Side-chain swaps in a nanobody against a cyanobacterial lysozyme

The target was a lysozyme from Cyanobacteriota, possibly one domain of the full protein: MSTWIKETDIAIYLMQGGYWISRITKYPSQTNPKEKVVNIASLKAWFTREDYPRAMTVAIGTGAPEPQPMPPPTPQPMASTVATPVSSRINAAGLAIIKAFEGLATTAYPDPGTGGEPWTIGYGHTSAAGDPKVYPGLKITAAQAEEILKRDLLVFERAVTQSVTRTPTSNQFAALVSFTFNVGPNNLRTSTLLKKHNAGDTAGAAEEFLKWVYAGGRVMAGLERRRKAERALYLGQNYQAFL

The starting design was a 126-residue nanobody: QVQLQESGGGLVAAGGSLRLSCAASGNFGSIVYSGWYRQAPGKERELVASITAGGSTNYADSVKGRFTISRDNAKNTVYLAMASLKPEDTAVYYCAAGVTLDGGGGGGIGPIEYYWGQGTQVTVSS

Predicted structure:
Amino acid sequence: MSTWIKETDIAIYLMQGGYWISRITKYPSQTNPKEKVVNIASLKAWFTREDYPRAMTVAIGTGAPEPQPMPPPTPQPMASTVATPVSSRINAAGLAIIKAFEGLATTAYPDPGTGGEPWTIGYGHTSAAGDPKVYPGLKITAAQAEEILKRDLLVFERAVTQSVTRTPTSNQFAALVSFTFNVGPNNLRTSTLLKKHNAGDTAGAAEEFLKWVYAGGRVMAGLERRRKAERALYLGQNYQAFL
Amino acid sequence: QVQLQESGGGLVAAGGSLRLSCAASGNFGSIVYSGWYRQAPGKERELVASITAGGSTNYADSVKGRFTISRDNAKNTVYLAMASLKPEDTAVYYCAAGVTLDGGGGGGIGPIEYYWGQGTQVTVSS
Repeated sequence: MSTWIKETDIAIYLMQGGYWISRITKYPSQTNPKEKVVNIASLKAWFTREDYPRAMTVAIGTGAPEPQPMPPPTPQPMASTVATPVSSRINAAGLAIIKAFEGLATTAYPDPGTGGEPWTIGYGHTSAAGDPKVYPGLKITAAQAEEILKRDLLVFERAVTQSVTRTPTSNQFAALVSFTFNVGPNNLRTSTLLKKHNAGDTAGAAEEFLKWVYAGGRVMAGLERRRKAERALYLGQNYQAFL
Repeated sequence: QVQLQESGGGLVAAGGSLRLSCAASGNFGSIVYSGWYRQAPGKERELVASITAGGSTNYADSVKGRFTISRDNAKNTVYLAMASLKPEDTAVYYCAAGVTLDGGGGGGIGPIEYYWGQGTQVTVSS
């Protein structure tokens, strides 16, 4: 797929496959308002950052129609790795991270946003995850909560197995499962984190965990700690320092 | 990172209406693409409707004239108004957003990054 730069009256665009993937808006020069300029740091980024494809040509000229942004790739199942056995279960380190950050509820509680459904019990279990169905007043033991968690994790372990094209280590698998449990399989499948893992860029993939730290428009200290623990586990480092 | 929260799904009789909402939070820049997708059991996820920051819309042929996508930039929320619902519209509906980071203060900017909601079930009974 060719990468090139398109100029329009209002912006320059980094183009790929007929769509733009990055945009730098023109604005009037302060010293000559009839001239338009672009931010030089943004332009420099197109030629220096590794996450930008390199354009070798620019279409100079104005009057061209504004291009559309690249639509998201739809999440698709990766070619299955089921024909080759891989680890399909989170290790103890990954389970410890999930338990530490999800917390344990032995009595069902309602969604704070709705005041009702969905009800939650155990380590983040809801009726949508499967049995048991969660209702007001449901109680479980800590042992039952762990068994429910291990069962709920099967779908996330499968999602990670189906998404990776490079075999993860036990620690990498566990970190990816913990991440996927928190952010969901669709976000894993389209993430730059997964792309870097599959490309063999383990250091780059590890750094991508740290970007997933927002709730309600703010960086959340609990999510920062969680991502740091997952990054540390992915790298085979001391994840317990962040629990 | 952007989190997307869908709401408004549920069970509705054929011919009825629903309005889905998708609220975005945590972005460092601009949402340049918003879309609603759906996935029925055993089928691939498909585009239902999309809207760009520039206001350009796109609809699947199967929903044209029945569904309307809109956005409220002040609330960082995209809506899907669904009318004249059919049993064939039964699916999990997902919102997606494409975000740029090239409007904030200093710091690294990347290509458009994409985020997905967790999905909301829409069931249309016959």

Both chains are numbered sequentially, without an antibody numbering scheme. All structures and outcomes here were computed, not measured, from predicted complexes assessed at the interface.

The nanobody began against a target strand and a proline-rich target loop. Binder V32, T100 and I112 gathered around W20 on the strand, and I112 paired its backbone with target I21. Binder Y33, Y37, R45, T52, Y114 and W116 lined the loop, from target P69 to P75. In CDR3, the backbone of I109 and G110 hydrogen-bonded to target Y52, while Y115 leaned on target W212. Each mutant was compared with the parent sequence, meaning the best design up to that point.

Y33F/Y115T was predicted to yield a looser binder, and the starting design was kept. In CDR1, Y33 had rested against target P69, P71 and P72. The mutant lacked its hydroxyl, as well as the CDR3 ring that met target W212. It could not be placed reliably on the target, so neither loss could be singled out.

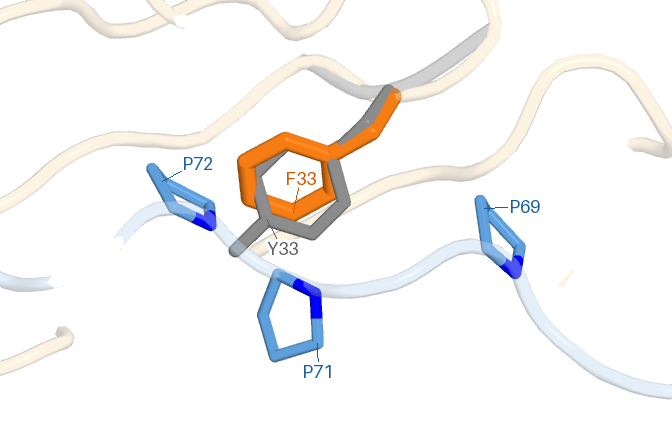
Y33F beside target P69, P71 and P72, with the old side chain gray, the new one orange and target residues blue. Dashes in these pictures mark polar contacts in a single prediction; only those that persist from model to model count as bonds in the text.

Predicted affinity after G106L/G110Q improved, and this mutant became the parent sequence. In CDR3, G106 had made no lasting contact, and G110 had offered only a backbone hydrogen bond to target Y52. Now L106 touched target Y27, while Q110 lay along target R23, bonding through both backbone and side chain. The pose shifted: binder G107 bonded to target S42 and I109 met target I24, while Y115 left target W212. Closer pairing with the strand plausibly helped, though the swaps were not tested separately.

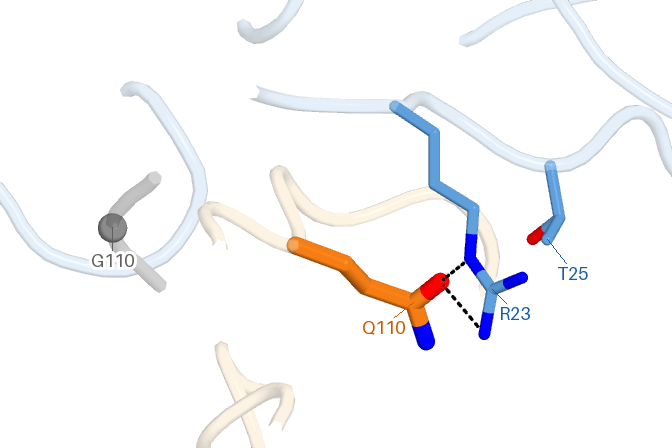
G110Q with target R23 and T25.

The V32I/I112P mutant was expected to be far less able to bind, and no dependable pose emerged. Both original residues had touched target W20, and I112 had also met target I21 and P69. Proline lacks the amide hydrogen used in strand pairing, so it may have broken the backbone link to I21, although the larger residue at 32 could also have contributed.

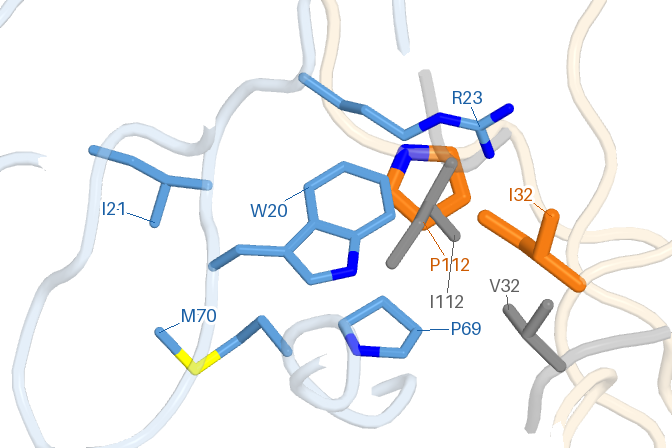
V32I and I112P near target W20, I21 and P69.

The binder bearing G108D/P111S was modelled as holding the target about as well as the parent sequence, which was retained. Both CDR3 positions had only grazed the target. In a shifted pose, D108 touched target I24, paired with the backbone of T25 and bonded to S42, while S111 bonded to target S22. Binder G107 lost its own bond to S42. The added hydrogen bonds brought no net gain, perhaps because polar groups must give up water to form them.

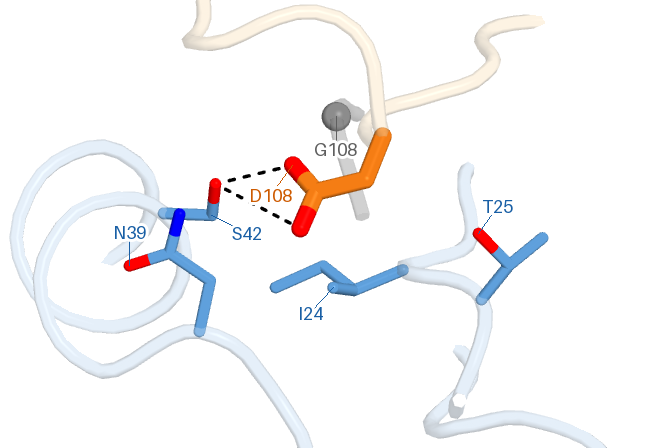
G108D with target I24, T25, N39 and S42.

Y33F/G107P yielded a much looser binder in the prediction, with no trustworthy placement. The backbone of G107 had bonded to target S42, and proline would restrict that part of CDR3 and remove an amide hydrogen. Y33F again altered the ring facing the target's prolines, so the cause remained shared.

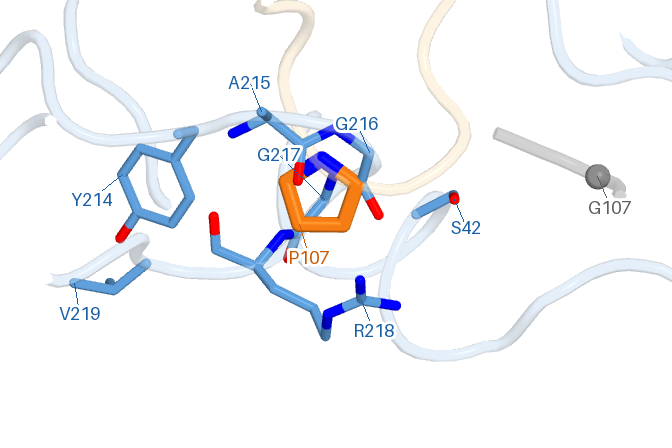
G107P with target S42 and the stretch from Y214 to V219.

Computed affinity after L106T/G107S was reduced. The pose moved, and position 106 exchanged target Y27 for W212. S107 still bonded through its backbone to target S42 and also touched target A41 and Y214, while binder S30 gained a bond to target R23. These contacts did not readily explain the decline.

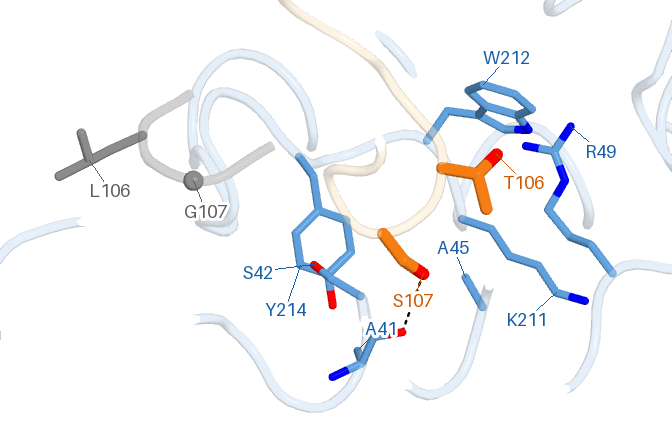
L106T and G107S near target A41, S42, W212 and Y214.

The G108L/Q110G mutant was predicted to be less able to bind. L108 reached target S42, which G108 had only brushed, but returning to glycine at 110 erased the bonds to target R23. As the pose shifted, binder G107 lost target S42, I109 lost I24 and Y33 lost P69. This was consistent with glutamine anchoring CDR3 to the strand, although the leucine may have done harm too.

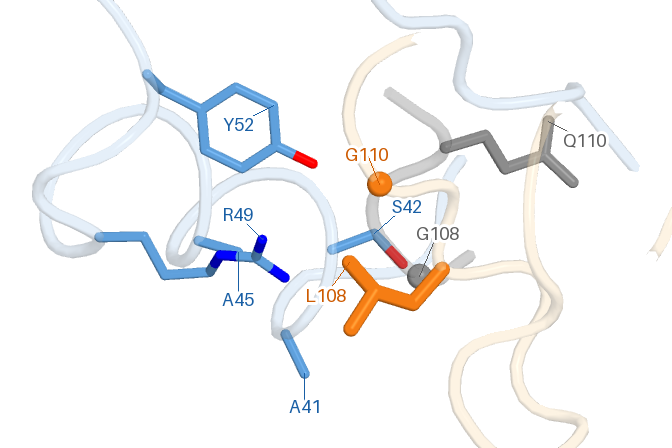
G108L and Q110G near target S42, R49 and Y52.

The binder bearing L101R/I109D was predicted to grip the target far better, and it became the parent sequence. I109 had sat against target I24, S42, A45 and W46. In the adjusted pose, D109 hydrogen-bonded to target S22, W46 and Y52, and the backbone of binder L106 bonded to target N39. Hydroxyls and an indole NH are natural partners for a carboxylate, which probably suited this site better than a hydrocarbon did. Position 101 made no stable contact before or after, though an indirect contribution from arginine remained possible.

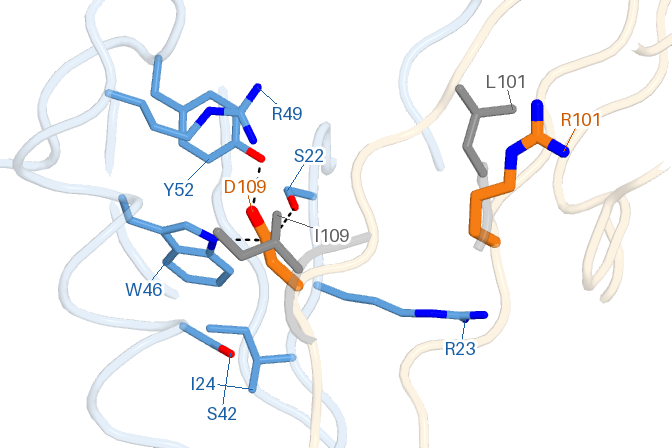
L101R and I109D, shown with target S22, R23, W46 and Y52.

G107D/D109L gave a far looser binder by prediction, and its pose was unresolved. Leucine could not accept the hydrogen bonds that D109 had received from target S22, W46 and Y52. Placing an aspartate at 107 did not compensate, and may itself have disturbed the backbone contact with target S42.

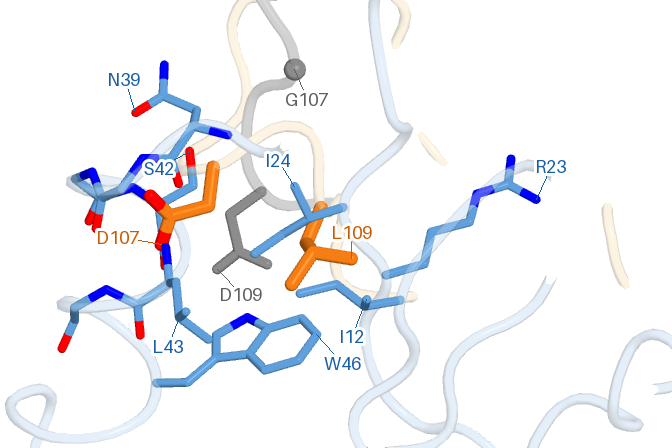
G107D and D109L near target I24, S42 and W46.

Modelled affinity after S56G/T100E fell sharply, and the complex was too uncertain to read. S56 in CDR2 had only skimmed target Q68, whereas T100 in CDR3 had pressed against target W20. A longer, charged side chain beside that indole seemed the likelier problem, though glycine could also have loosened CDR2.

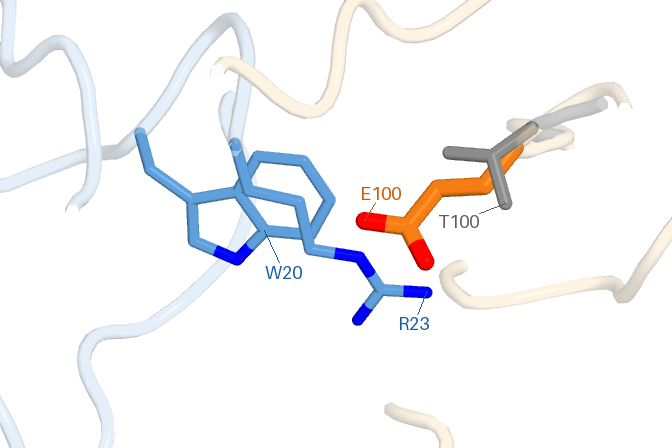
T100E with target W20 and R23.

The Y33G/T100N mutant was expected to be much less able to bind. Without its ring, position 33 lost target P71 and P72 and hardly reached P69. N100 left target W20 and bonded to R23. In the shifted pose, binder V32 touched target P69 and R101 touched V183, but these gains apparently could not replace the lost contacts with the prolines and tryptophan.

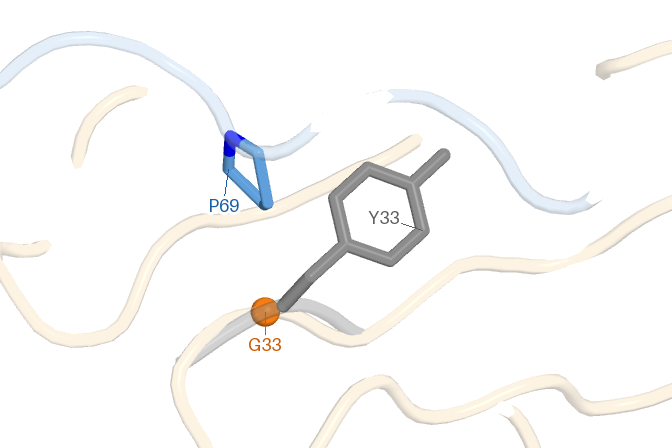
Y33G beside target P69.

The binder bearing V32A/I112V was computed to hold the target far worse. Each swap trimmed a side chain beside target W20. A32 still touched W20 and added target P69, while V112 kept W20 and the backbone pairing with target I21 but lost its snug contact with I21 and P69. Much of the arrangement survived, so poorer filling of this hydrophobic patch was a plausible cause.

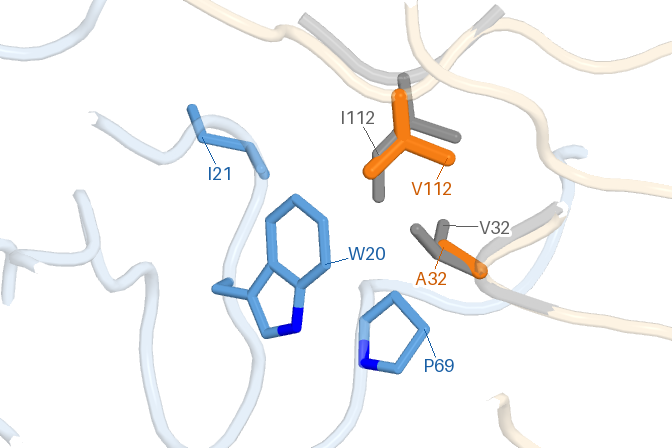
V32A and I112V with target W20, I21 and P69.

G108T/Q110F was predicted to yield a much looser binder. T108, like the glycine before it, made only glancing contact. In the parent sequence, Q110 bonded to target R23 and T25, whereas F110 lost both and merely brushed target S22. The pose shifted, breaking the bonds from binder L106 to target N39 and from D109 to target W46. Losing the glutamine may therefore have unsettled its neighbours.

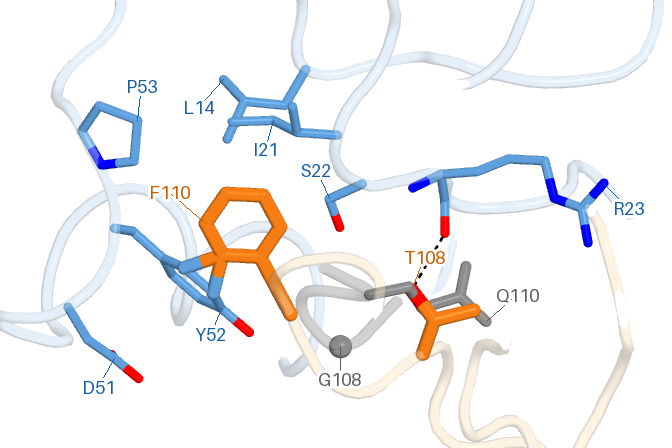
G108T and Q110F near target S22, R23 and Y52.

Expected affinity after G105I/Q110Y was greatly reduced, with no credible pose to inspect. G105 had lain at the edge of target Y27, and isoleucine added bulk to a flexible stretch of CDR3. Tyrosine can form hydrogen bonds, but its rigid ring probably could not reproduce the fit of glutamine against target R23 and T25.

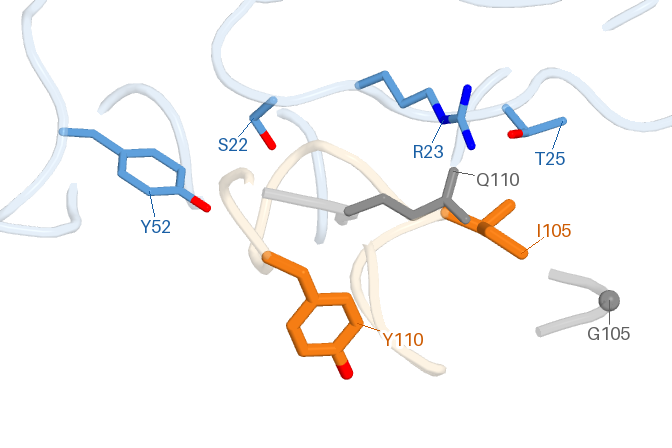
G105I and Q110Y near target S22, R23, T25 and Y52.

The V32I/T52E mutant was modelled as far less able to bind. I32 kept target W20 and added P69, and E52 in CDR2 touched P69 as threonine had. The contacts alone did not account for the drop. Crowding near W20 or an unpaired charge against the proline were both possible.

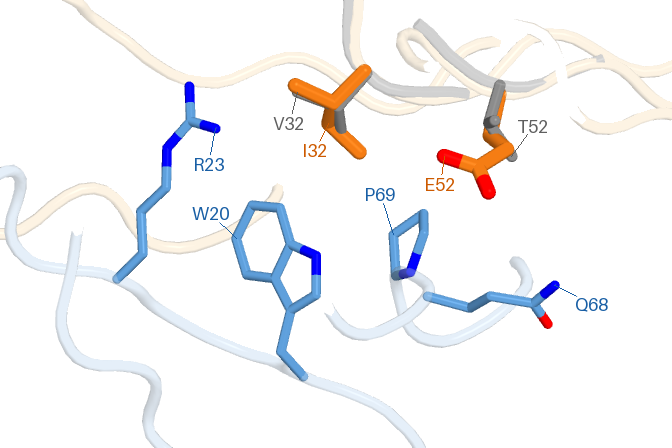
V32I and T52E with target W20, Q68 and P69.

The binder bearing P111I/Y114F was predicted to stick far worse, and it could not be positioned with confidence. Y114 had lain along target M70 to P73 and bonded to the M70 backbone, a bond that phenylalanine cannot make. P111 had scarcely touched the target but may have shaped CDR3, although serine had been tolerated there alongside G108D.

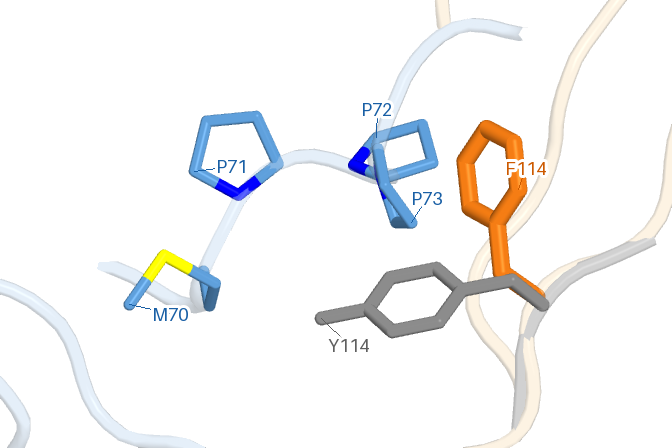
Y114F with target M70, P71, P72 and P73.

Y33L/I112V yielded a far looser binder in the computation, again without a reliable pose. Leucine removed the flat ring that had faced target P69, P71 and P72, and valine shortened the side chain reaching target W20, I21 and P69. Both remained hydrophobic, which suggested that shape mattered here as well.

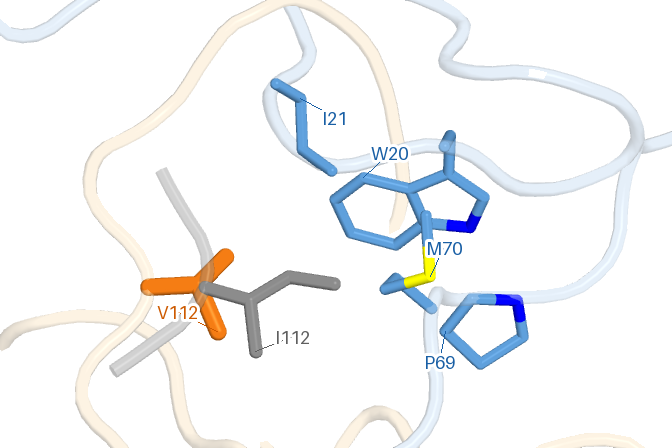
I112V with target W20, I21, P69 and M70.

The best design overall carried L101R/G106L/I109D/G110Q. It had a confidently modelled interface and was predicted to bind far better than the starting design: QVQLQESGGGLVAAGGSLRLSCAASGNFGSIVYSGWYRQAPGKERELVASITAGGSTNYADSVKGRFTISRDNAKNTVYLAMASLKPEDTAVYYCAAGVTRDGGGLGGDQPIEYYWGQGTQVTVSS

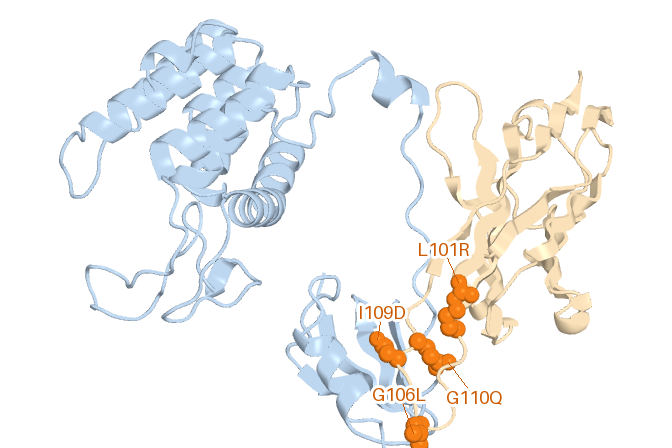
The final complex, with the target pale blue, the binder pale orange and side chains that differ from the start as orange spheres.

For this target, the predictions favor a CDR3 that follows the exposed strand with well-matched polar groups: aspartate at binder 109 for target S22, W46 and Y52, and glutamine at 110 for target R23 and T25. They favor isoleucine at 112, with its backbone paired to target I21, and V32 and T100 closing around target W20. Along the proline-rich loop they favor tyrosines at binder 33 and 114, supported by Y37, R45, T52 and W116. Binder L106 and G107 add backbone bonds to target N39 and S42.

The predictions argue against hydrophobic residues at 109, glycine or aromatics at 110, proline at 107 or 112, resized side chains at 32 or 112, glutamate at 52 or 100, and replacing either tyrosine on the prolines. Because every mutant carried paired swaps, these preferences are inferences, firmest where several mutants agreed.